The target is an Arm DNA-binding domain-containing protein from Pseudomonadota.

Target sequence: MSLTDTALKALKPKDASYIVSDDRGLYIEVLPSGSIVWRYRYRLDGKREKLTLGKYPALTLKNARLKRDEAAHLVALGQSPAQKKQQEKVAGAEDATVADVQTRGDTWYE

Starting nanobody, numbered sequentially along the chain: QVQLQESGGGLVQAGGSLRLSCAASGRTDSIDSMGWFRQAPGKEREFVATIWLSDGYPYYTDSVKGRFTISRDNAKNTVYLQMNSLKPDDTAVYYCAAERYYPDDDGSEDGYDYWGQGTQVTVSS

Modelled complex:
Amino acid sequence: MSLTDTALKALKPKDASYIVSDDRGLYIEVLPSGSIVWRYRYRLDGKREKLTLGKYPALTLKNARLKRDEAAHLVALGQSPAQKKQQEKVAGAEDATVADVQTRGDTWYE
Amino acid sequence: QVQLQESGGGLVQAGGSLRLSCAASGRTDSIDSMGWFRQAPGKEREFVATIWLSDGYPYYTDSVKGRFTISRDNAKNTVYLQMNSLKPDDTAVYYCAAERYYPDDDGSEDGYDYWGQGTQVTVSS
């Protein structure tokens, strides 16, 4: 069953994290903290992979679906969106000073 | 834990059809996907098809695309594999398998957590 903006606004945290699916591998995970994280799960070469897209509400339902579709296109070409994200983070870190890298505390989600 | 029980295997002539079922029981609330693998004599076990239980999106190995259809019935904790246009090369023991959801980091996750005992499918020419 696909998500709606109304359903997203009504979400409440629980004692443990839980997921609510949209469609075609897109879902949210609601953390006990109240954080709502967009994720995309897919298969590539028979193996399950998972990609964090960002956080609700900064990343809206519409934009999460667009990011899911962009990632799904890479998968259709046989490319890993998760690996591409990691490679782009590494390429960005090569331009940073050691002090900048040590102090930023970069994350894979927004 | 989770127990998986396959049914529906048997002997069928080439061009025929079979429908496999896999019922899950036990602590099924954390299962992310269910699917099918197969192993022919003298070969390694290979992926056939899988489905996300939550949204029903399927995946297939290339050799079965267009002939096999995976589906789910969440009310029964059961997945089905409809196998049409069967070929002798489809002869194998078919295993149901399930993956748990882990709220872990991005990237690839290894392995299926639960396996059935297998059901024989034999396709005669």

Every structure and outcome here is a computer model's prediction, and none is an experimental measurement.

The first step combines Trp52Ala in the nanobody's CDR2 with Asp110Tyr in CDR3. Predicted affinity is far lower. Trp52 rests against target Arg41, Tyr42, Arg43 and Arg48, while Asp110 only grazes target Lys47. The variant cannot be placed reliably, and the starting sequence remains the working design. Losing the large ring is the likelier cause, though the pairing prevents proof.

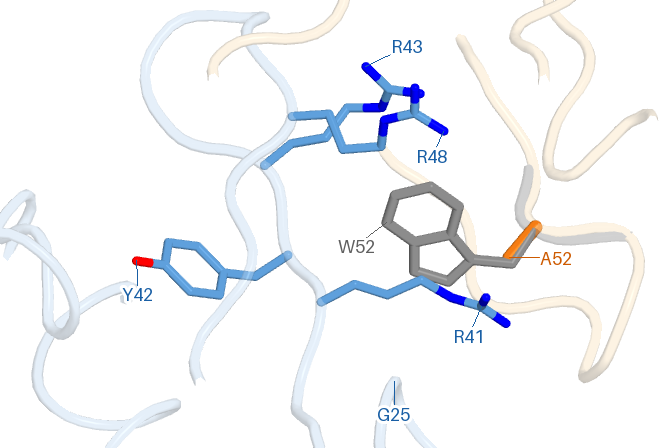
Trp52Ala overlaid on the earlier pose near target Arg41, Tyr42, Arg43 and Arg48, with the old side chain gray, the new one orange and the target blue. Each close-up shows one of several predicted models, with close polar atoms joined by dashes; the text goes by what most predictions agree on, which may be fewer bonds.

Thr50Ser in CDR2 comes next, with Ser108Ala in CDR3. The pair is predicted to improve binding and joins the working design. Ser50 keeps threonine's contact with target Arg43 and adds a hydrogen bond to it. That arginine now lies against the nanobody's framework Phe47 instead of Trp52, so the smaller serine may let it settle differently. Ala108 touches target Glu49 as serine did.

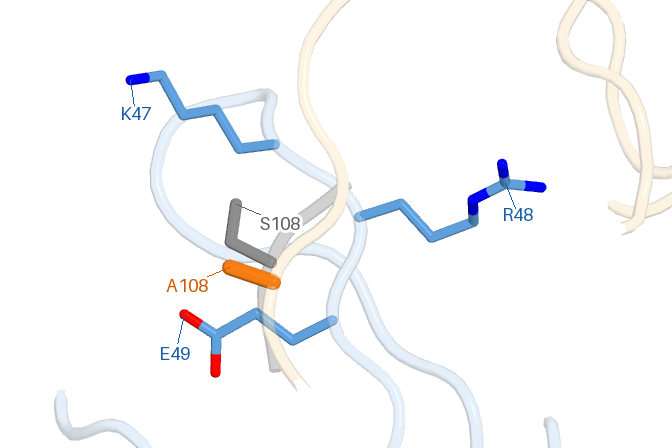
Ser108Ala with target Lys47, Arg48 and Glu49.

Trp52Phe and Ser54Asp, both in CDR2, leave predicted affinity about the same. Phenylalanine meets target Arg41, Tyr42 and Arg48 just as tryptophan does, suggesting that a smaller aromatic ring can serve. Asp54 keeps the hydrogen bond to target Ser21 and packs against it, but loses the bond to Arg41. Neither mutation is kept.

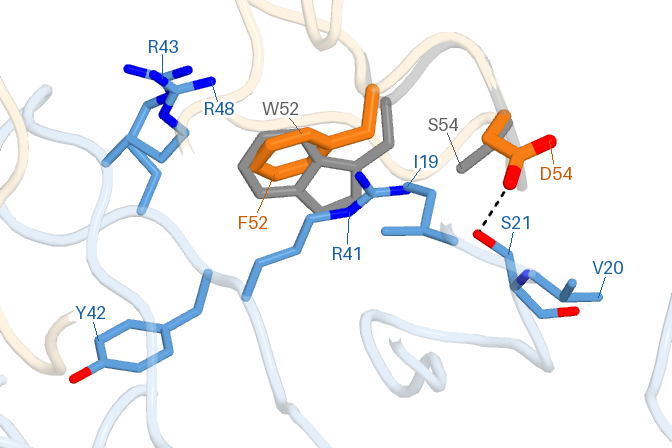
Trp52Phe and Ser54Asp with target Ser21, Arg41, Tyr42 and Arg48.

Asp32Ile in CDR1, together with Tyr59Gly in CDR2, is predicted to destabilize the complex severely. Asp32 forms salt bridges with target Arg41 and Arg48, and Tyr59 lies against target Tyr42 and Arg43. Isoleucine has no charge and glycine no side chain, so either could explain why no dependable binding mode emerges. Both are discarded.

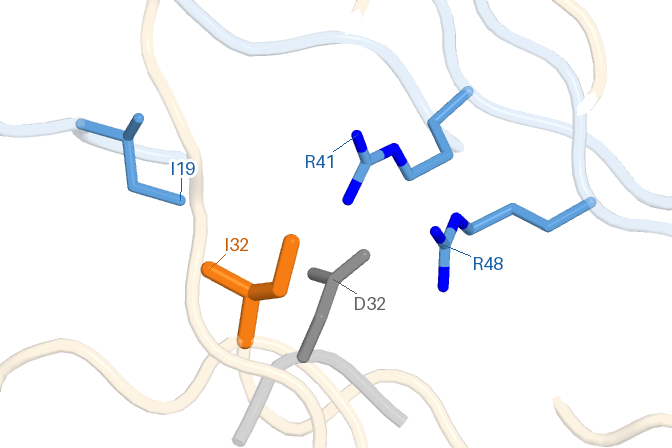
Asp32Ile with target Ile19, Arg41 and Arg48.

With Tyr102Leu and Pro103Arg in CDR3, predicted affinity decreases sharply. Tyr102 hydrogen-bonds through its backbone to target Lys50, and Pro103 only brushes the target. The variant has no trustworthy pose and is dropped. Replacing the rigid proline may disturb the loop, or the arginine may be repelled by nearby target Arg39 and Lys50.

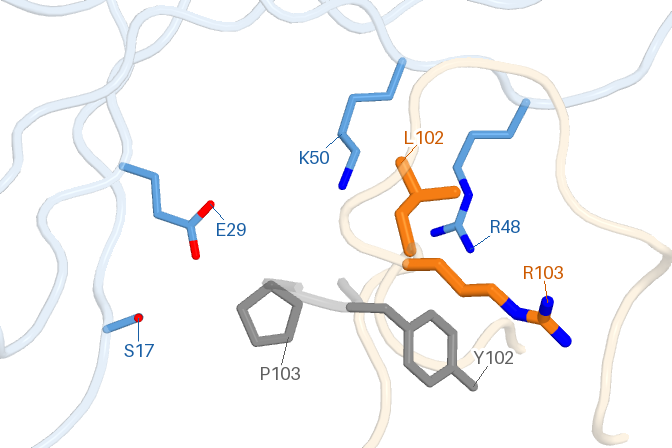
Tyr102Leu and Pro103Arg with target Ser17, Glu29, Arg48 and Lys50.

The next step pairs Asp55Glu in CDR2 with Arg100His in CDR3. It underperforms in silico and is set aside. Asp55 hydrogen-bonds to the backbone of target Arg24 and Gly25. The longer glutamate keeps only the Gly25 bond, gains a salt bridge with target Arg41 and presses against the acidic Asp23. His100 preserves the backbone bond to target Arg48. A poorer fit at this target loop may outweigh the new salt bridge.

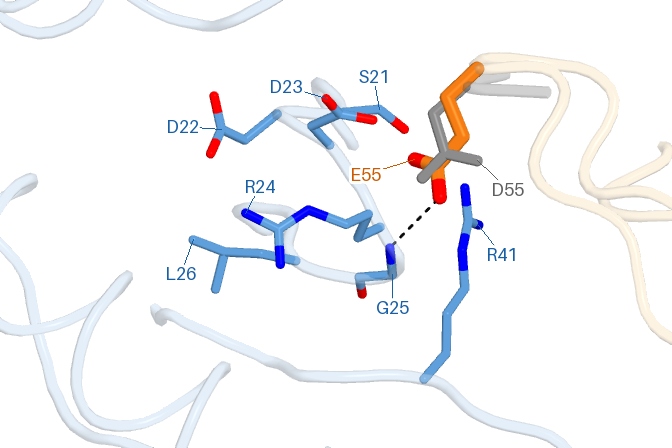
Asp55Glu with target Asp23, Arg24, Gly25 and Arg41.

Asp106His, alone in CDR3, is predicted to impair binding. Aspartate touches and hydrogen-bonds to target Thr52, whereas histidine finds no lasting partner. The nanobody's Glu99 also loses its packing against target Arg48, and Arg100 its backbone bond there, suggesting that the disturbance spreads along the loop. Asp106 stays.

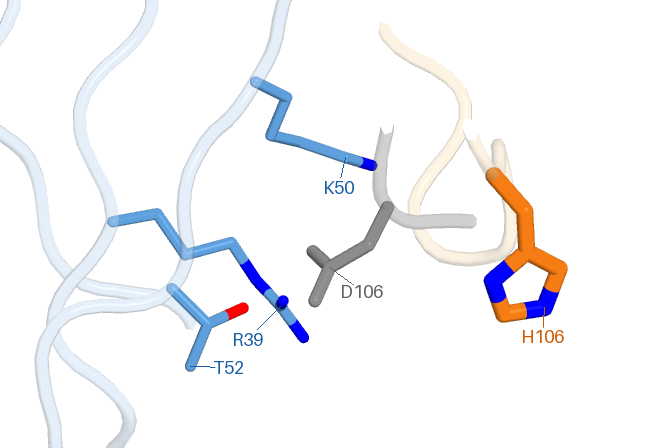
Asp106His with target Arg39, Lys50 and Thr52.

Glu109Arg reverses a charge in CDR3, and predicted affinity is essentially unchanged. Salt bridges to target Arg48 and Lys50 disappear, and the new positive charge sits near Arg48. However, the backbone-to-backbone hydrogen bond with Arg48 survives, and the nanobody's Asp110 gains a salt bridge to target Lys47, which may compensate. The working design keeps Glu109.

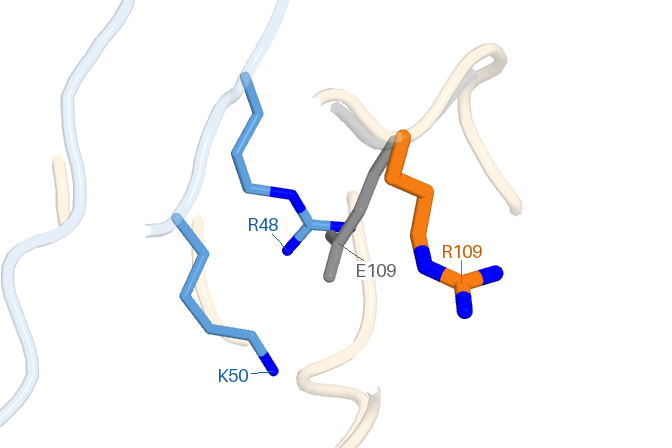
Glu109Arg with target Arg48 and Lys50.

Trp52Tyr and Tyr59Trp exchange aromatic residues in CDR2. The variant underperforms badly in silico and is rejected. The original rings both contact the target strand around Tyr42, but the new pair yields no reliable complex. Since phenylalanine was tolerated at 52, tyrosine's hydroxyl or the added bulk at 59 may be responsible.

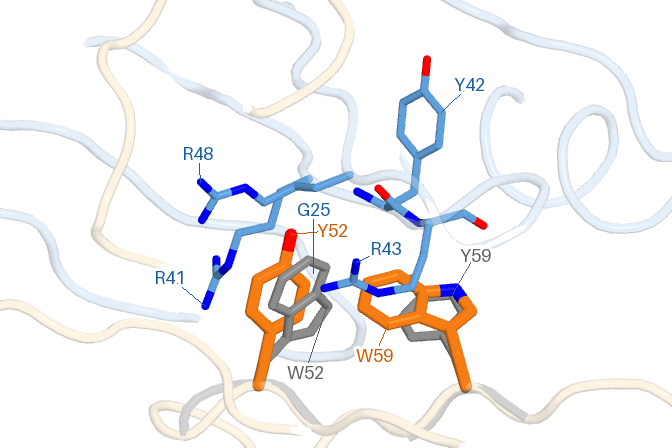
Trp52Tyr and Tyr59Trp overlaid on the earlier pose, with target Arg41, Tyr42, Arg43 and Arg48.

Asp106Glu lengthens an acidic CDR3 side chain by one carbon. Predicted affinity increases, and the mutation is carried forward. Where aspartate contacts only target Thr52, glutamate bonds to the Thr52 backbone, lies against Leu51 and forms a salt bridge with Lys85 on a target helix. The nanobody's Glu109 also gains packing against target Lys50. Given the histidine result, this site appears to favor a negative charge with enough reach.

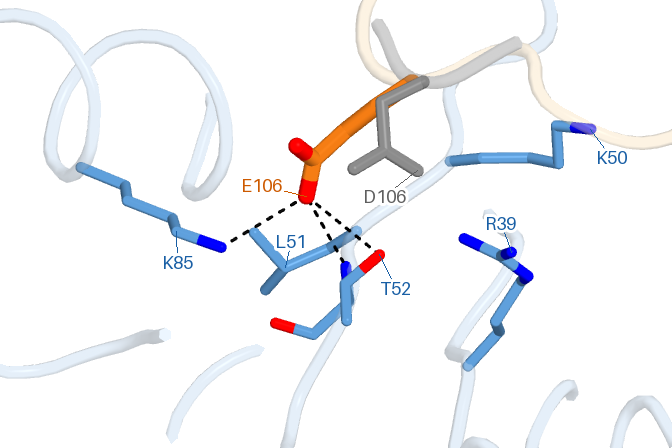
Asp106Glu with target Leu51, Thr52 and Lys85.

Tyr57Ile in CDR2 is predicted to impair binding greatly. Tyr57 lies against Arg24 in a target loop, and with isoleucine the model finds no convincing arrangement. A flat aromatic face probably suits arginine better than a branched aliphatic group does. Tyrosine is retained.

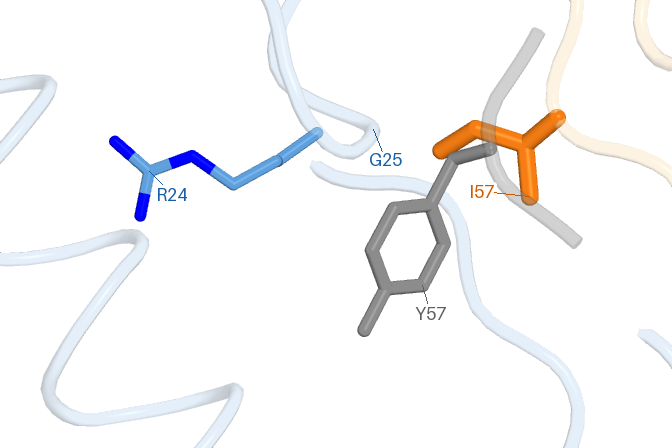
Tyr57Ile with target Arg24 and Gly25.

For Asp105Tyr with Ala108Arg, both in CDR3, predicted affinity holds roughly level. Tyr105 packs against target Lys50 and bonds to it through its own backbone, where aspartate hardly touched. The nanobody's Asp104 gains a salt bridge to target Arg39. Arg108 keeps the contact with target Glu49 but crowds the like-charged Lys47, perhaps cancelling these gains. The pair is not adopted.

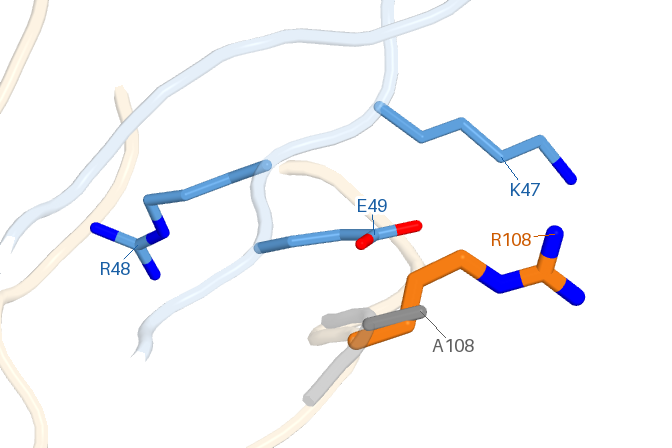
Ala108Arg with target Lys47, Arg48 and Glu49.

Another CDR3 step combines Asp105Arg and Tyr112Met. It outperforms the working design in silico and replaces it. Arg105, like aspartate, only skims target Lys50, and Met112 gives up tyrosine's hydrogen bond to target Arg43. The contacts do not explain the gain, and neither mutation can be credited alone.

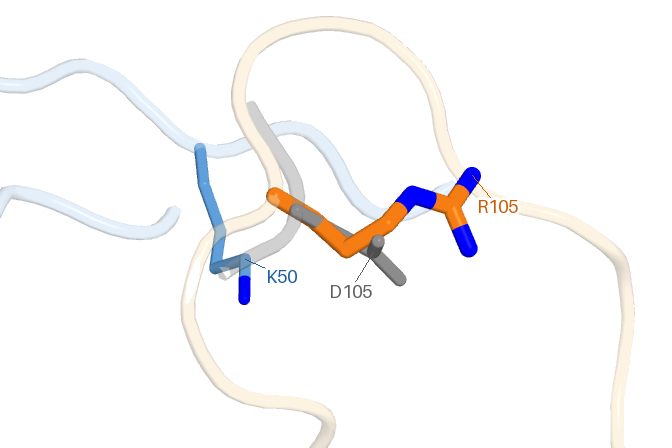
Asp105Arg with target Lys50.

When Glu99Tyr accompanies Tyr101Asn in CDR3, predicted affinity is much lower. Glu99 makes salt bridges with target Arg43 and Arg48. Tyr101 covers target Ile19, Tyr27 and Glu29, hydrogen-bonding to the last two. Removing both the charge and the broad ring leaves no credible pose, and the pair is abandoned.

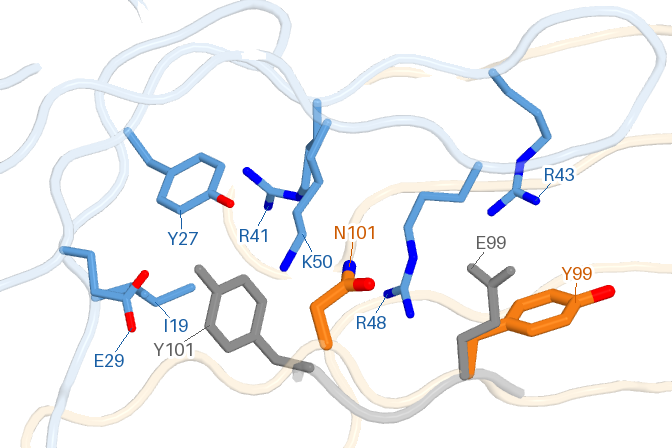
Glu99Tyr and Tyr101Asn overlaid on the earlier pose, with target Ile19, Tyr27, Glu29, Arg43 and Arg48.

Glu99Gln changes one of those CDR3 positions alone. It is predicted to destabilize the complex markedly. Glutamine has nearly glutamate's shape but cannot form salt bridges with target Arg43 and Arg48, and the variant's placement is uncertain. The charge itself therefore seems essential, and Glu99 remains.

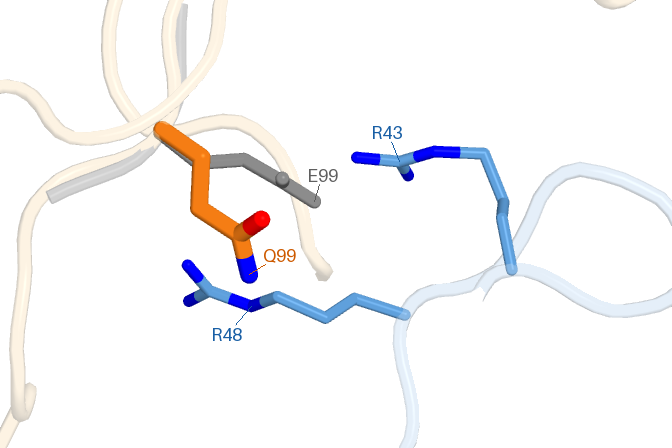
Glu99Gln overlaid on the earlier pose, with target Arg43 and Arg48.

Ala108Tyr and Glu109Tyr put adjacent rings into CDR3. Predicted affinity decreases steeply, so neither is kept. Tyr108 contacts target Lys47 instead of Glu49. Tyr109 retains the backbone bond to target Arg48 and packs along Arg48, Glu49 and Lys50, but loses both salt bridges. Arginine at 109 also lost them with little effect, so the combined bulk may be the problem.

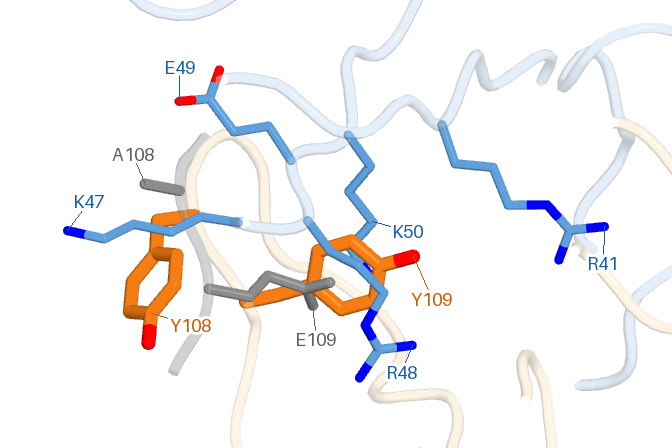
Ala108Tyr and Glu109Tyr with target Lys47, Arg48, Glu49 and Lys50.

With Ser54Asn in CDR2, predicted affinity is far lower. Serine hydrogen-bonds to target Ser21 and Arg41, while asparagine makes only glancing contact with them. Size alone is an unlikely explanation, because the similar aspartate was tolerated alongside Trp52Phe. That variant kept the Ser21 bond, which may be the important one. Ser54 stays.

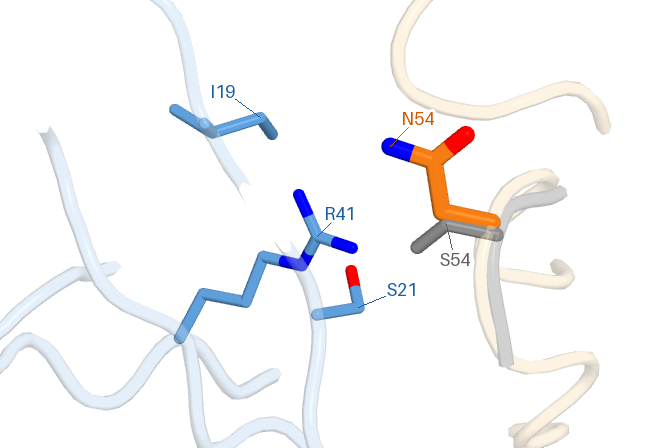
Ser54Asn with target Ile19, Ser21 and Arg41.

Asp32Gly in CDR1 is predicted to impair binding severely and is not taken up. Glycine cannot supply aspartate's packing against target Arg41 or its salt bridges to Arg41 and Arg48, and no well-defined complex results. Together with the earlier isoleucine variant, this suggests that an acid is needed here, although glycine may also loosen the loop.

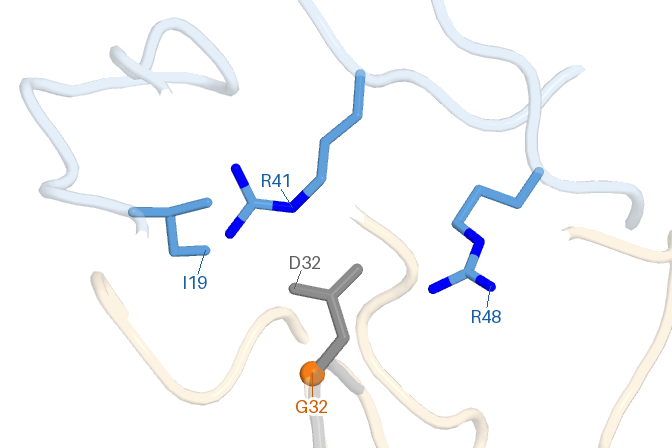
Asp32Gly overlaid on the earlier pose, with target Ile19, Arg41 and Arg48.

The best design carries Thr50Ser, Asp105Arg, Asp106Glu, Ser108Ala and Tyr112Met. Its predicted affinity is far higher than the starting nanobody's, and its interface is modelled with confidence.

Final sequence: QVQLQESGGGLVQAGGSLRLSCAASGRTDSIDSMGWFRQAPGKEREFVASIWLSDGYPYYTDSVKGRFTISRDNAKNTVYLQMNSLKPDDTAVYYCAAERYYPDREGAEDGMDYWGQGTQVTVSS

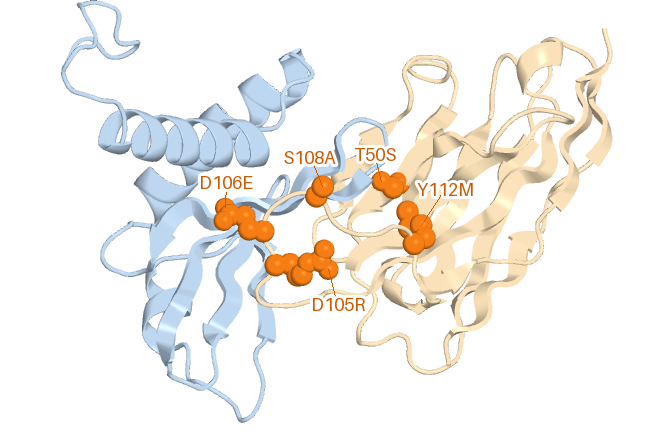
The final complex, with the target pale blue, the nanobody pale orange and the changed side chains as orange spheres.

Against this target, the predictions favor acidic nanobody side chains at 32 and 99, facing target Arg41, Arg43 and Arg48, and glutamate at 106, reaching target Lys85. They favor aromatic rings beside the target's arginines: tryptophan or possibly phenylalanine at 52, and tyrosine at 57. Tyr59 and Tyr101 also look worth preserving, though each was changed only in pairs. Serine suits 54 and probably 50 as a small hydrogen-bonding residue, while CDR3 holds the target's Arg48 to Lys50 stretch through backbone bonds.

The predictions disfavor removing the charge at 32 or 99, asparagine at 54, isoleucine at 57, histidine at 106 and paired tyrosines at 108 and 109. They also argue against replacing Tyr102 and Pro103 with leucine and arginine. Position 105 and the charge at 109 appear more forgiving.